A binder for a LuxR-family transcriptional regulator from Desulfocurvibacter africanus faces a surface where nonpolar side chains lie among polar and charged ones. Burying the former can pay for association, but only if the shapes fit and the latter keep either their water or a suitable partner.

The target sequence, which may be one domain of the protein, is: MRASIQIFSRNMIQNEMLAASISSATGLSCECIDVLPPAQGRAEIGQRMMLIDWQQLDGDSRWDALGDVLGDPMQTMDTILFNVPTGLDIERQALDRGVRGIFRQNQPLKLLMRGITAVLEGELWYSRRAISERLRQNQLTQASPKAASAGKEMLSAREREVLLLIAQGLSNDEVGDKLCISLSTVKKHLCNIYAKLKISNRIQAAFWAVQNLKN

The starting design, a 91-residue minibinder, is: PSLRDQIAEVDKEGEKQTRKLLSQIKDPALREESRNAVQDNYDSIFPPAEGEDPDKLSDAELRLALKYKKMFYKVVARYLRRAIKADKEAQ

In silico complex, binder last:
């Protein structure tokens, strides 16, 4: 089966250092890959994170090679970019695509490990300015802060059931089995949930459920 | 010896080991490629002039730095031994 954490890069020394460091810091299995899987179906239950070496993407089509992480509601794995050139302004674009954080090429390893741990715990890893701008934008695109707190009232009964099971850690297949609905129906519910809650991935949905859907 | 002394010793012994392993690669192109890969990764992982004052690092930070330096030279040694093996097989 696939390791919990995957590193897409062809720099052997960097890869071995990262894999060893991540395994030591987190206890999670880590493997290196040299072919980036299609964004659709890229993650399975048990896969937590994909680290993508920005320098190893095709320079003219880097965003195309990365895919649209935000547009795939089935993706449960956090995506991080690393080796981003110092001064390259891509945080907004990465955030818009559902990337959880970026690490620049001039940052020490201890900072990278701290950031990886933070993302595994559900945090974003971006500059304070980038996060502040995203939060301000979300407030402007929502009618009011009250709309975010009213999100659970906007969910259908079925959508609430799906979200609660996601919060318990069930896979999409397991949710379908539990609710006696098809996998495609589960995916449709997840897309609707993500749109209604203004969230971008499964981990965000699980944290929202824990914070907002008390038993 | 202090944690700073231990870190300096790890760099000193690691650099010595790296030079010794590089000298065992007979193909000059492979040797230079390997030397550059080691140096580029060292500079990336342990950047000089990070903006933090190294004299103000806590003991916990120094222990972590020591851990990563030891790990780096183990990884480099493994990488270079693979390059030496590939060099011999290509002859």
């Amino acid at each position: 089966m696939r390791a919990s954490i995957q590193i897409f890069s062809r720099n052997m020394i960097q890869n071995e250092m990262l894999a060893a460091s991540i395994s030591s810091a987190t206890g999670l299995s880590c493997e290196c890959i040299d072919v980036l899987p299609p964004a659709q179906g890229r993650a399975e239950i048990g896969q937590r994170m994909m680290l993508i070496d920005w320098q190893q993407l095709d320079g003219d089509s880097r965003w195309d090679a990365l895919g649209d992480v935000l547009g795939d509601p089935m993706q449960t794995m956090d995506t991080i970019l690393f080796n981003v050139p110092t001064g390259l302004d891509i945080e907004r674009q990465a955030l818009d695509r559902g990337v959880r954080g970026i690490f620049r090429q001039n940052q020490p390893l201890k900072l990278l490990m701290r950031g990886i741990t933070a993302v595994l715990e559900g945090e974003l890893w971006y500059s304070r300015r980038a996060i502040s701008e995203r939060l301000r934008q979300n407030q402007l695109t929502q009618a009011s802060p009250k709309a975010a707190s009213a999100g659970k009232e906007m969910l259908s009964a079925r959508e609430r059931e799906v979200l609660l099971l996601i919060a318990q850690g069930l896979s999409n297949d397991e949710v379908g089995d539990k609710l006696c609905i098809s996998l495609s129906t589960v995916k449709k519910h997840l897309c609707n949930i993500y749109a209604k809650l203004k969230i971008s991935n499964r981990i965000q949905a699980a944290f929202w459920a824990v914070q907002n859907l008390k038993n | 010896p202090s944690l700073r002394d231990q870190i300096a010793e790890v760099d000193k012994e690691g650099e010595k080991q790296t030079r010794k392993l590089l000298s065992q690669i007979k193909d000059p192109a492979l040797r230079e490629e390997s030397r550059n890969a080691v140096q580029d990764n060292y500079d990336s992982i342990f950047p000089p002039a990070e903006g933090e004052d190294p004299d103000k690092l806590s003991d916990a930070e120094l222990r972590l730095a020591l851990k990563y330096k030891k790990m780096f030279y183990k990884v480099v040694a493994r990488y270079l031994r693979r390059a030496i093996k590939a060099d011999k097989e290509a002859q």

All structures and binding effects described here are computed, and none is measured. The starting design has no reliably modelled position on the target. A script chooses the replacements, always in the binder, and each variant is built on and compared with the running best.

## Variant 1

Tyr68Leu, in helix 3, underperforms the starting design in silico and is dropped. It exchanges an aromatic ring and its hydroxyl for a smaller aliphatic group. Neither design is placed on the target with confidence, so contacts cannot explain the decline.

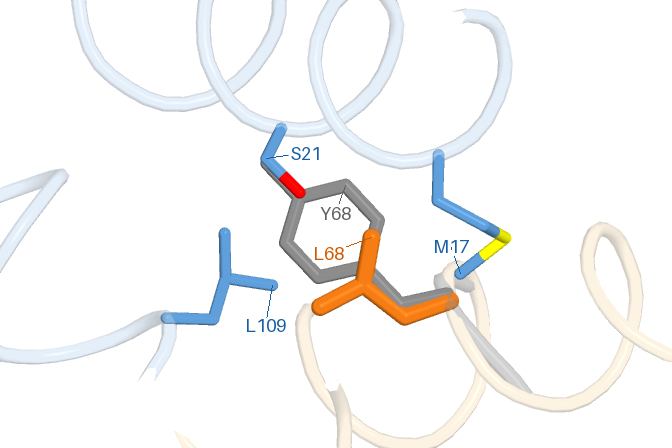
Tyr68Leu near target Met17, Ser21 and Leu109, with the old binder overlaid on the new pose, the old side chain gray, the new one orange and target residues blue. Each close-up shows one of several predicted models, with close polar atoms joined by dashes; some don't hold up in repeat predictions, and the text doesn't count them.

## Variant 2

Ser44Leu, in helix 2, is predicted to be tolerated, ranking about level with the start. A small polar residue becomes a larger nonpolar one, but the binding geometry remains uncertain. The starting design stays the running best.

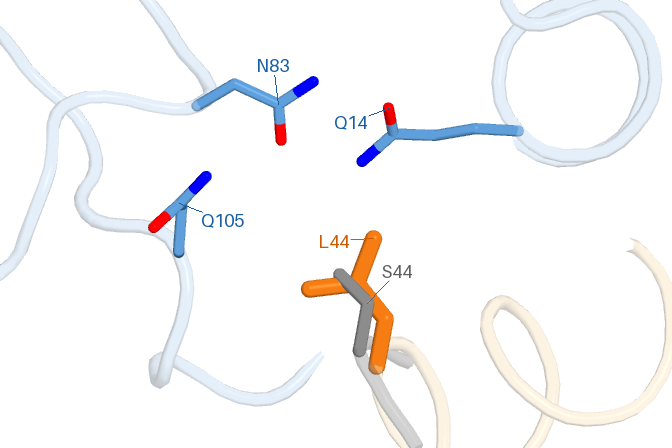
Ser44Leu with target Gln14, Asn83 and Gln105.

## Variant 3

Ala37Phe, also in helix 2, ranks lower and is not kept. A phenyl ring offers more surface to bury and needs more room, but without a dependable complex before or after, the cause of the setback is unknown.

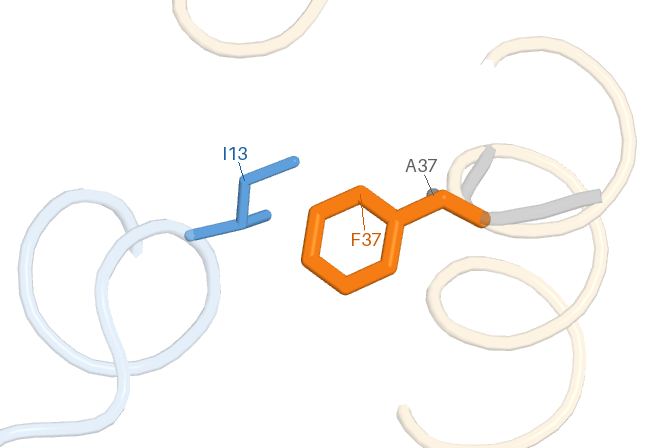
Ala37Phe near target Ile13, with the old binder overlaid on the new pose.

## Variant 4

Ala90Glu leaves the ranking essentially unchanged and is not adopted. It adds a negative charge near the end of helix 3, and the model still cannot settle how the two proteins meet.

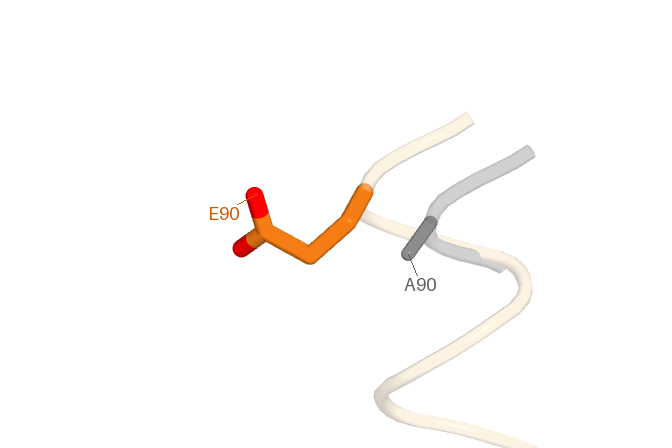
Ala90Glu, with no target residue close enough to be drawn.

## Variant 5

Met71Ile and Arg82Thr, both in helix 3, together make the design less likely to bind, by the model, and are discarded. Both swap a long, flexible side chain for a β-branched one, and the second removes a positive charge. The complex remains unresolved, and neither replacement can be blamed individually.

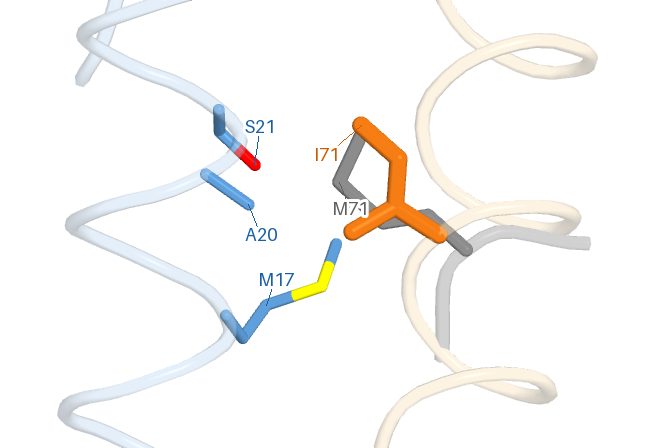
Met71Ile with target Met17, Ala20 and Ser21.

## Variant 6

With Ile45Leu in helix 2 and Ala65Gln in helix 3, the design outperforms the start in silico by a wide margin and becomes the running best. A well-defined complex now appears. Binder Leu45 rests against target Met17 and forms a backbone-to-backbone hydrogen bond with target Leu109, while binder Gln65 has no persistent contact with the target.

Leucine branches one carbon farther from the backbone than isoleucine, which may let it fit against the methionine while the two main chains meet. The contacts point toward Leu45, but the replacements are not tested separately, and Gln65 could contribute indirectly.

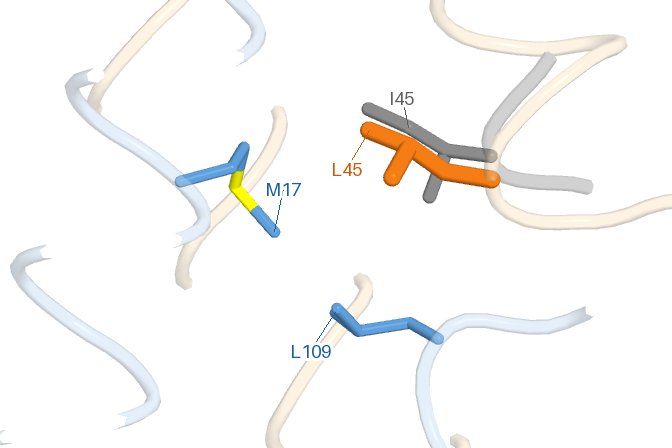
Ile45Leu with target Met17 and Leu109.

## Variant 7

Arg19Lys in helix 1 and Ser44Lys in helix 2 are jointly predicted to be damaging, and neither is retained. Binder position 19 makes no lasting target contact with either side chain. Binder Ser44 only grazes target Asn106 and Gln107, whereas Lys44 hydrogen-bonds to target Asn83. Meanwhile, binder Pro47 loses its contact with target Gln107, and binder Tyr68 its contact with target Met113. A new hydrogen bond evidently does not guarantee a better design, though the cause of the decline is not isolated.

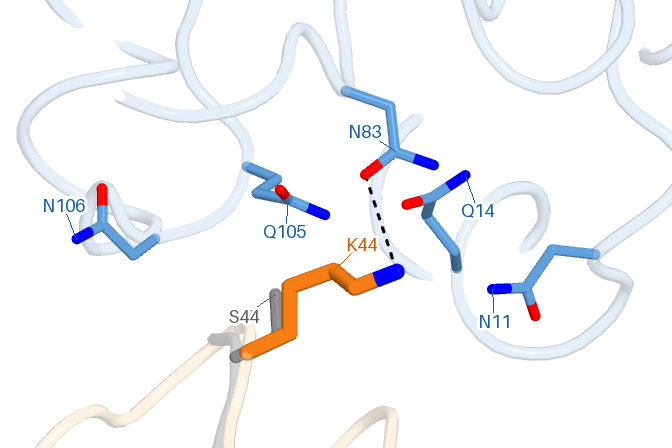
Ser44Lys with target Asn11, Gln14, Asn83, Gln105 and Asn106.

## Variant 8

Pro47Ala, in the loop between helices 2 and 3, ranks far higher and is carried forward. The proline lies against target Asn106, Gln107 and Pro108, while the alanine merely brushes Pro108. Binder Tyr68 also loses its packing with target Lys110 and Met113. These losses do not explain the gain. One possibility is that removing proline's ring frees the backbone to sit more favorably along the target's loop.

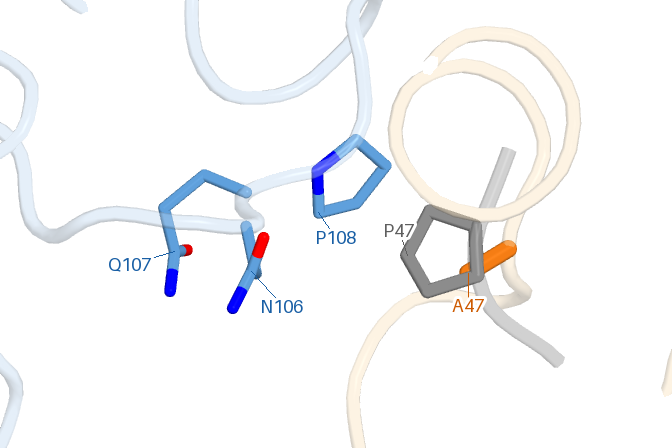
Pro47Ala with target Asn106, Gln107 and Pro108.

## Variant 9

Arg78His, in helix 3, underperforms in silico, so the arginine stays. Binder Arg78 forms a salt bridge with target Glu16, which His78 hardly reaches. A separate salt bridge between binder Glu61 and target Lys110 also disappears. Histidine is shorter and mostly uncharged at neutral pH, which probably makes it a poorer partner for the carboxylate of Glu16.

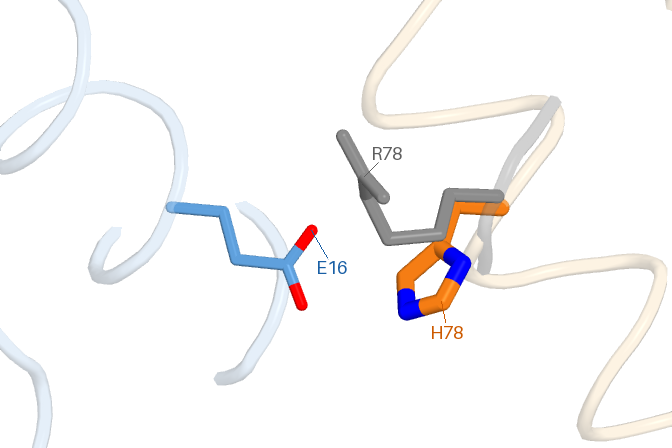
Arg78His with target Glu16.

## Variant 10

Tyr68Ile makes the design much less likely to bind, by the model, and is rejected. From helix 3, binder Tyr68 packs against target Leu109; with isoleucine, the whole complex becomes uncertain. Leucine at this position also ranks lower in the starting design, so nonpolar character alone seems insufficient. The reach or flat face of the ring may be what suits this spot.

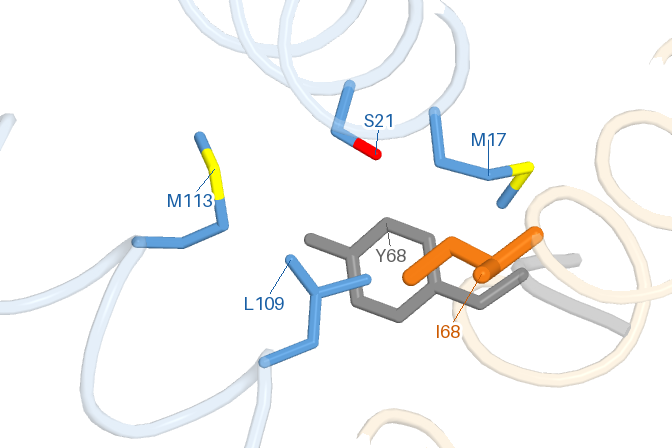
Tyr68Ile with target Met17, Ser21, Leu109 and Met113.

## Variant 11

Ala49Leu, in the loop after helix 2, is predicted to be advantageous and joins the running best. The alanine makes only glancing contact with target Pro108 and Lys110, whereas the leucine packs against both and against target Leu111. Proline, leucine and the hydrocarbon stem of lysine offer a nonpolar surface that the larger side chain plausibly covers better. The gain comes despite loss of the salt bridge between binder Glu61 and target Lys110, suggesting that this pair is dispensable.

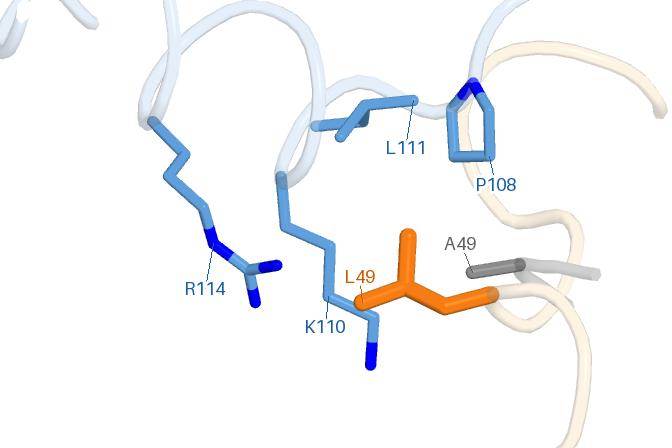
Ala49Leu with target Pro108, Lys110, Leu111 and Arg114.

## Variant 12

Glu52Trp in the same loop, combined with Arg78Asn in helix 3, ranks far lower and is set aside. In the running best, binder Glu52 forms a salt bridge with target Lys110, and binder Arg78 forms one with target Glu16. Both replacements are neutral, and the variant has no trustworthy binding geometry. Losing charge pairing at separate parts of the site is a likely cause, although tryptophan's bulk may also matter and the two effects cannot be separated.

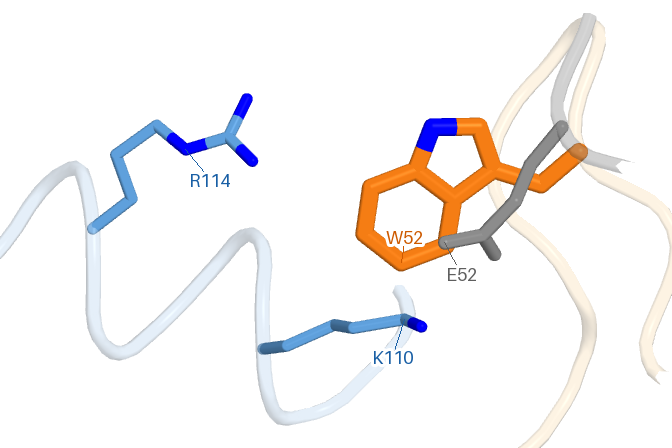
Glu52Trp near target Lys110 and Arg114, with the variant overlaid on the earlier design's pose.

## Variant 13

Asn41Ile in helix 2 and Tyr79Ile in helix 3 are predicted to be severely damaging as a pair, and the running best stands. Binder Asn41 lies against target Ile13, and binder Tyr79 covers target Met12 and Ile13. After the replacements, the model no longer places the binder reliably. Isoleucine might seem a natural match for these nonpolar residues, but its branched shape may crowd position 41 or fall short at position 79.

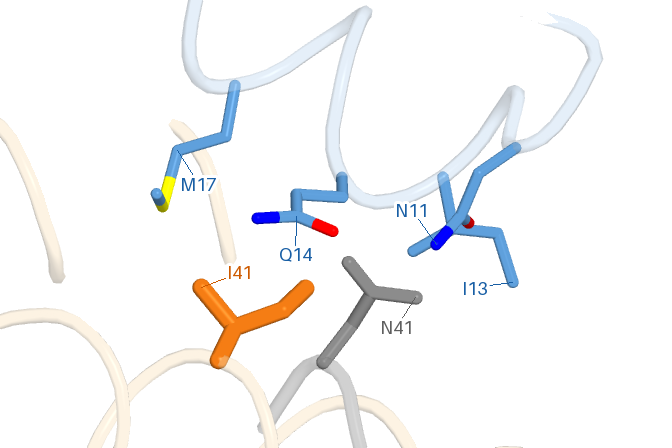
Asn41Ile with target Asn11, Ile13, Gln14 and Met17.

## Variant 14

Arg78Lys, in helix 3, is predicted to be tolerated, with no clear gain, so the running best keeps arginine. Lysine preserves the salt bridge to target Glu16, although binder Arg82 loses its own bridge to that residue. Alongside the poorer results with histidine and with the asparagine-containing pair, this suggests that position 78 needs a long, positive side chain rather than arginine specifically.

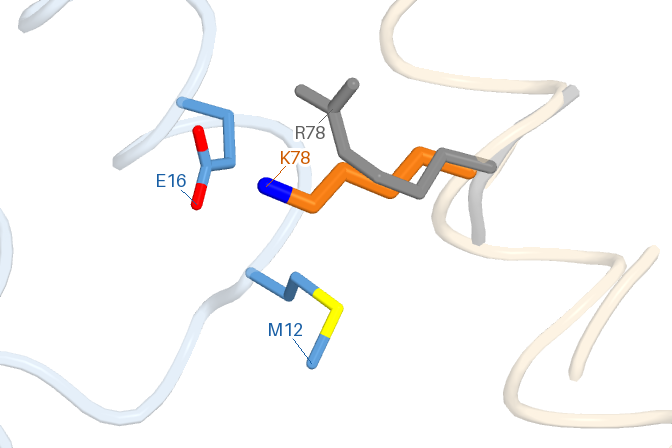
Arg78Lys with target Met12 and Glu16.

## Variant 15

Phe72Leu, in helix 3, greatly underperforms in silico and is not taken forward. Binder Phe72 sits against target Ile13 and Met17, and with leucine there is no longer a well-defined complex. Since both side chains are hydrophobic, size and shape probably account for the difference: leucine may leave unfilled some of the space that the ring occupies.

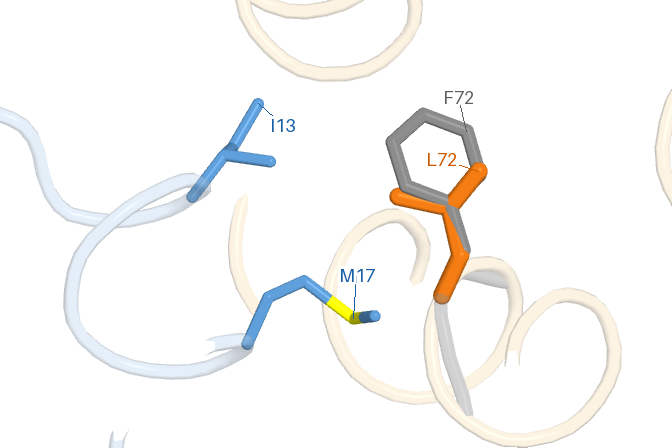
Phe72Leu near target Ile13 and Met17, with the variant overlaid on the earlier design's pose.

## Variant 16

Val38Trp in helix 2 and Tyr79Gln in helix 3 together rank lower and are left behind. Binder position 38 has only marginal contact with target Ile13, whether it holds valine or tryptophan. Binder Gln79 keeps the tyrosine's contacts with target Met12 and Ile13 and adds a hydrogen bond to target Glu16. The contacts alone do not account for the decline. An amide may cover nonpolar surface less well than a ring, or the tryptophan may be hard to accommodate.

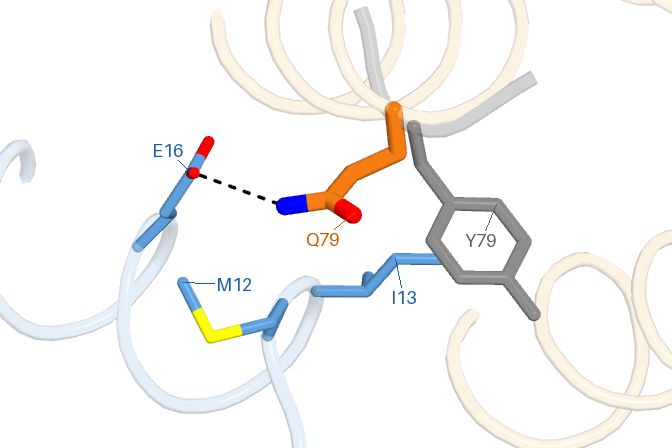
Tyr79Gln with target Met12, Ile13 and Glu16.

## Variant 17

Leu45Ala in helix 2, with Val75His in helix 3, makes binding far less likely, by the model, and both are rejected. In the running best, binder Leu45 packs against target Met17 and Leu109 and shares a backbone hydrogen bond with the latter. Binder Val75 nestles against target Ile13, Glu16 and Met17. The variant cannot be positioned with confidence. Alanine could still form the backbone bond but offers little packing, and histidine brings a larger, polar ring to a mostly nonpolar spot. Either or both could be responsible.

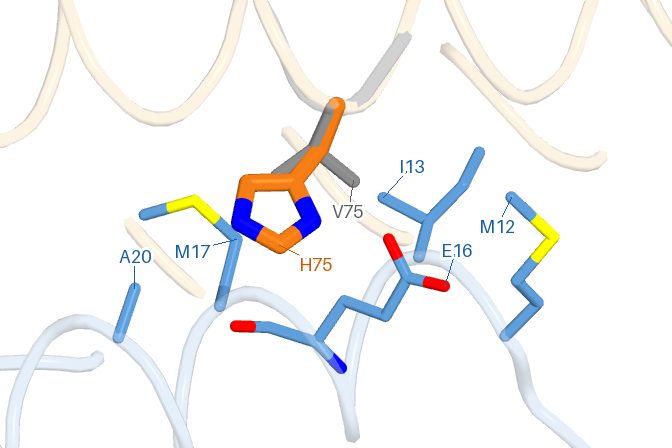
Val75His near target Met12, Ile13, Glu16, Met17 and Ala20, with the variant overlaid on the earlier design's pose.

## The resulting design

The best design overall is variant 11, which carries Ile45Leu, Pro47Ala, Ala49Leu and Ala65Gln. It ranks far higher than the start, and its interface is predicted with confidence.

Its sequence is: PSLRDQIAEVDKEGEKQTRKLLSQIKDPALREESRNAVQDNYDSLFAPLEGEDPDKLSDAELRLQLKYKKMFYKVVARYLRRAIKADKEAQ

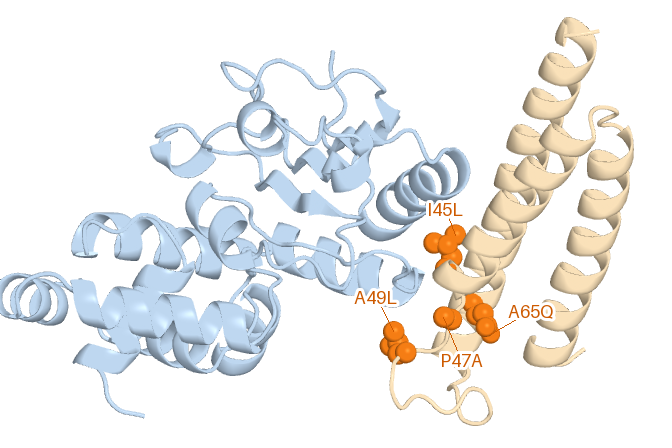
The whole final complex, with the target pale blue, the binder pale orange and side chains that differ from the start as orange spheres.

## What the predictions favor

The predictions favor close nonpolar packing around target Ile13, Met17 and Leu109. Binder Phe72 and Tyr68 have the most direct support, since aliphatic replacements of either ring are strongly disfavored. Leucine at binder position 45, a small nonpolar residue at 75, tyrosine at 79 and asparagine at 41 complete this core, though their evidence comes from paired replacements. In the modelled complex, binder Met71 extends the packing to target Ala20 and Ser21, and binder Lys67 hydrogen-bonds to target Ser24.

Along the target's loop and the start of the following helix, the model prefers alanine to proline at binder position 47, and leucine to alanine at 49, where it covers target Pro108, Lys110 and Leu111. Binder Ser44 rests against target Asn106, and the backbone of binder Leu45 pairs with that of target Leu109.

Complementary charges flank the core. Target Glu16 is best served by arginine or lysine at binder position 78, with binder Arg82 as an additional partner, and target Lys110 pairs with binder Glu52. The predictions argue against shrinking the aromatic residues, neutralizing position 78, treating hydrophobic side chains as interchangeable, or accepting a replacement merely because it adds a hydrogen bond.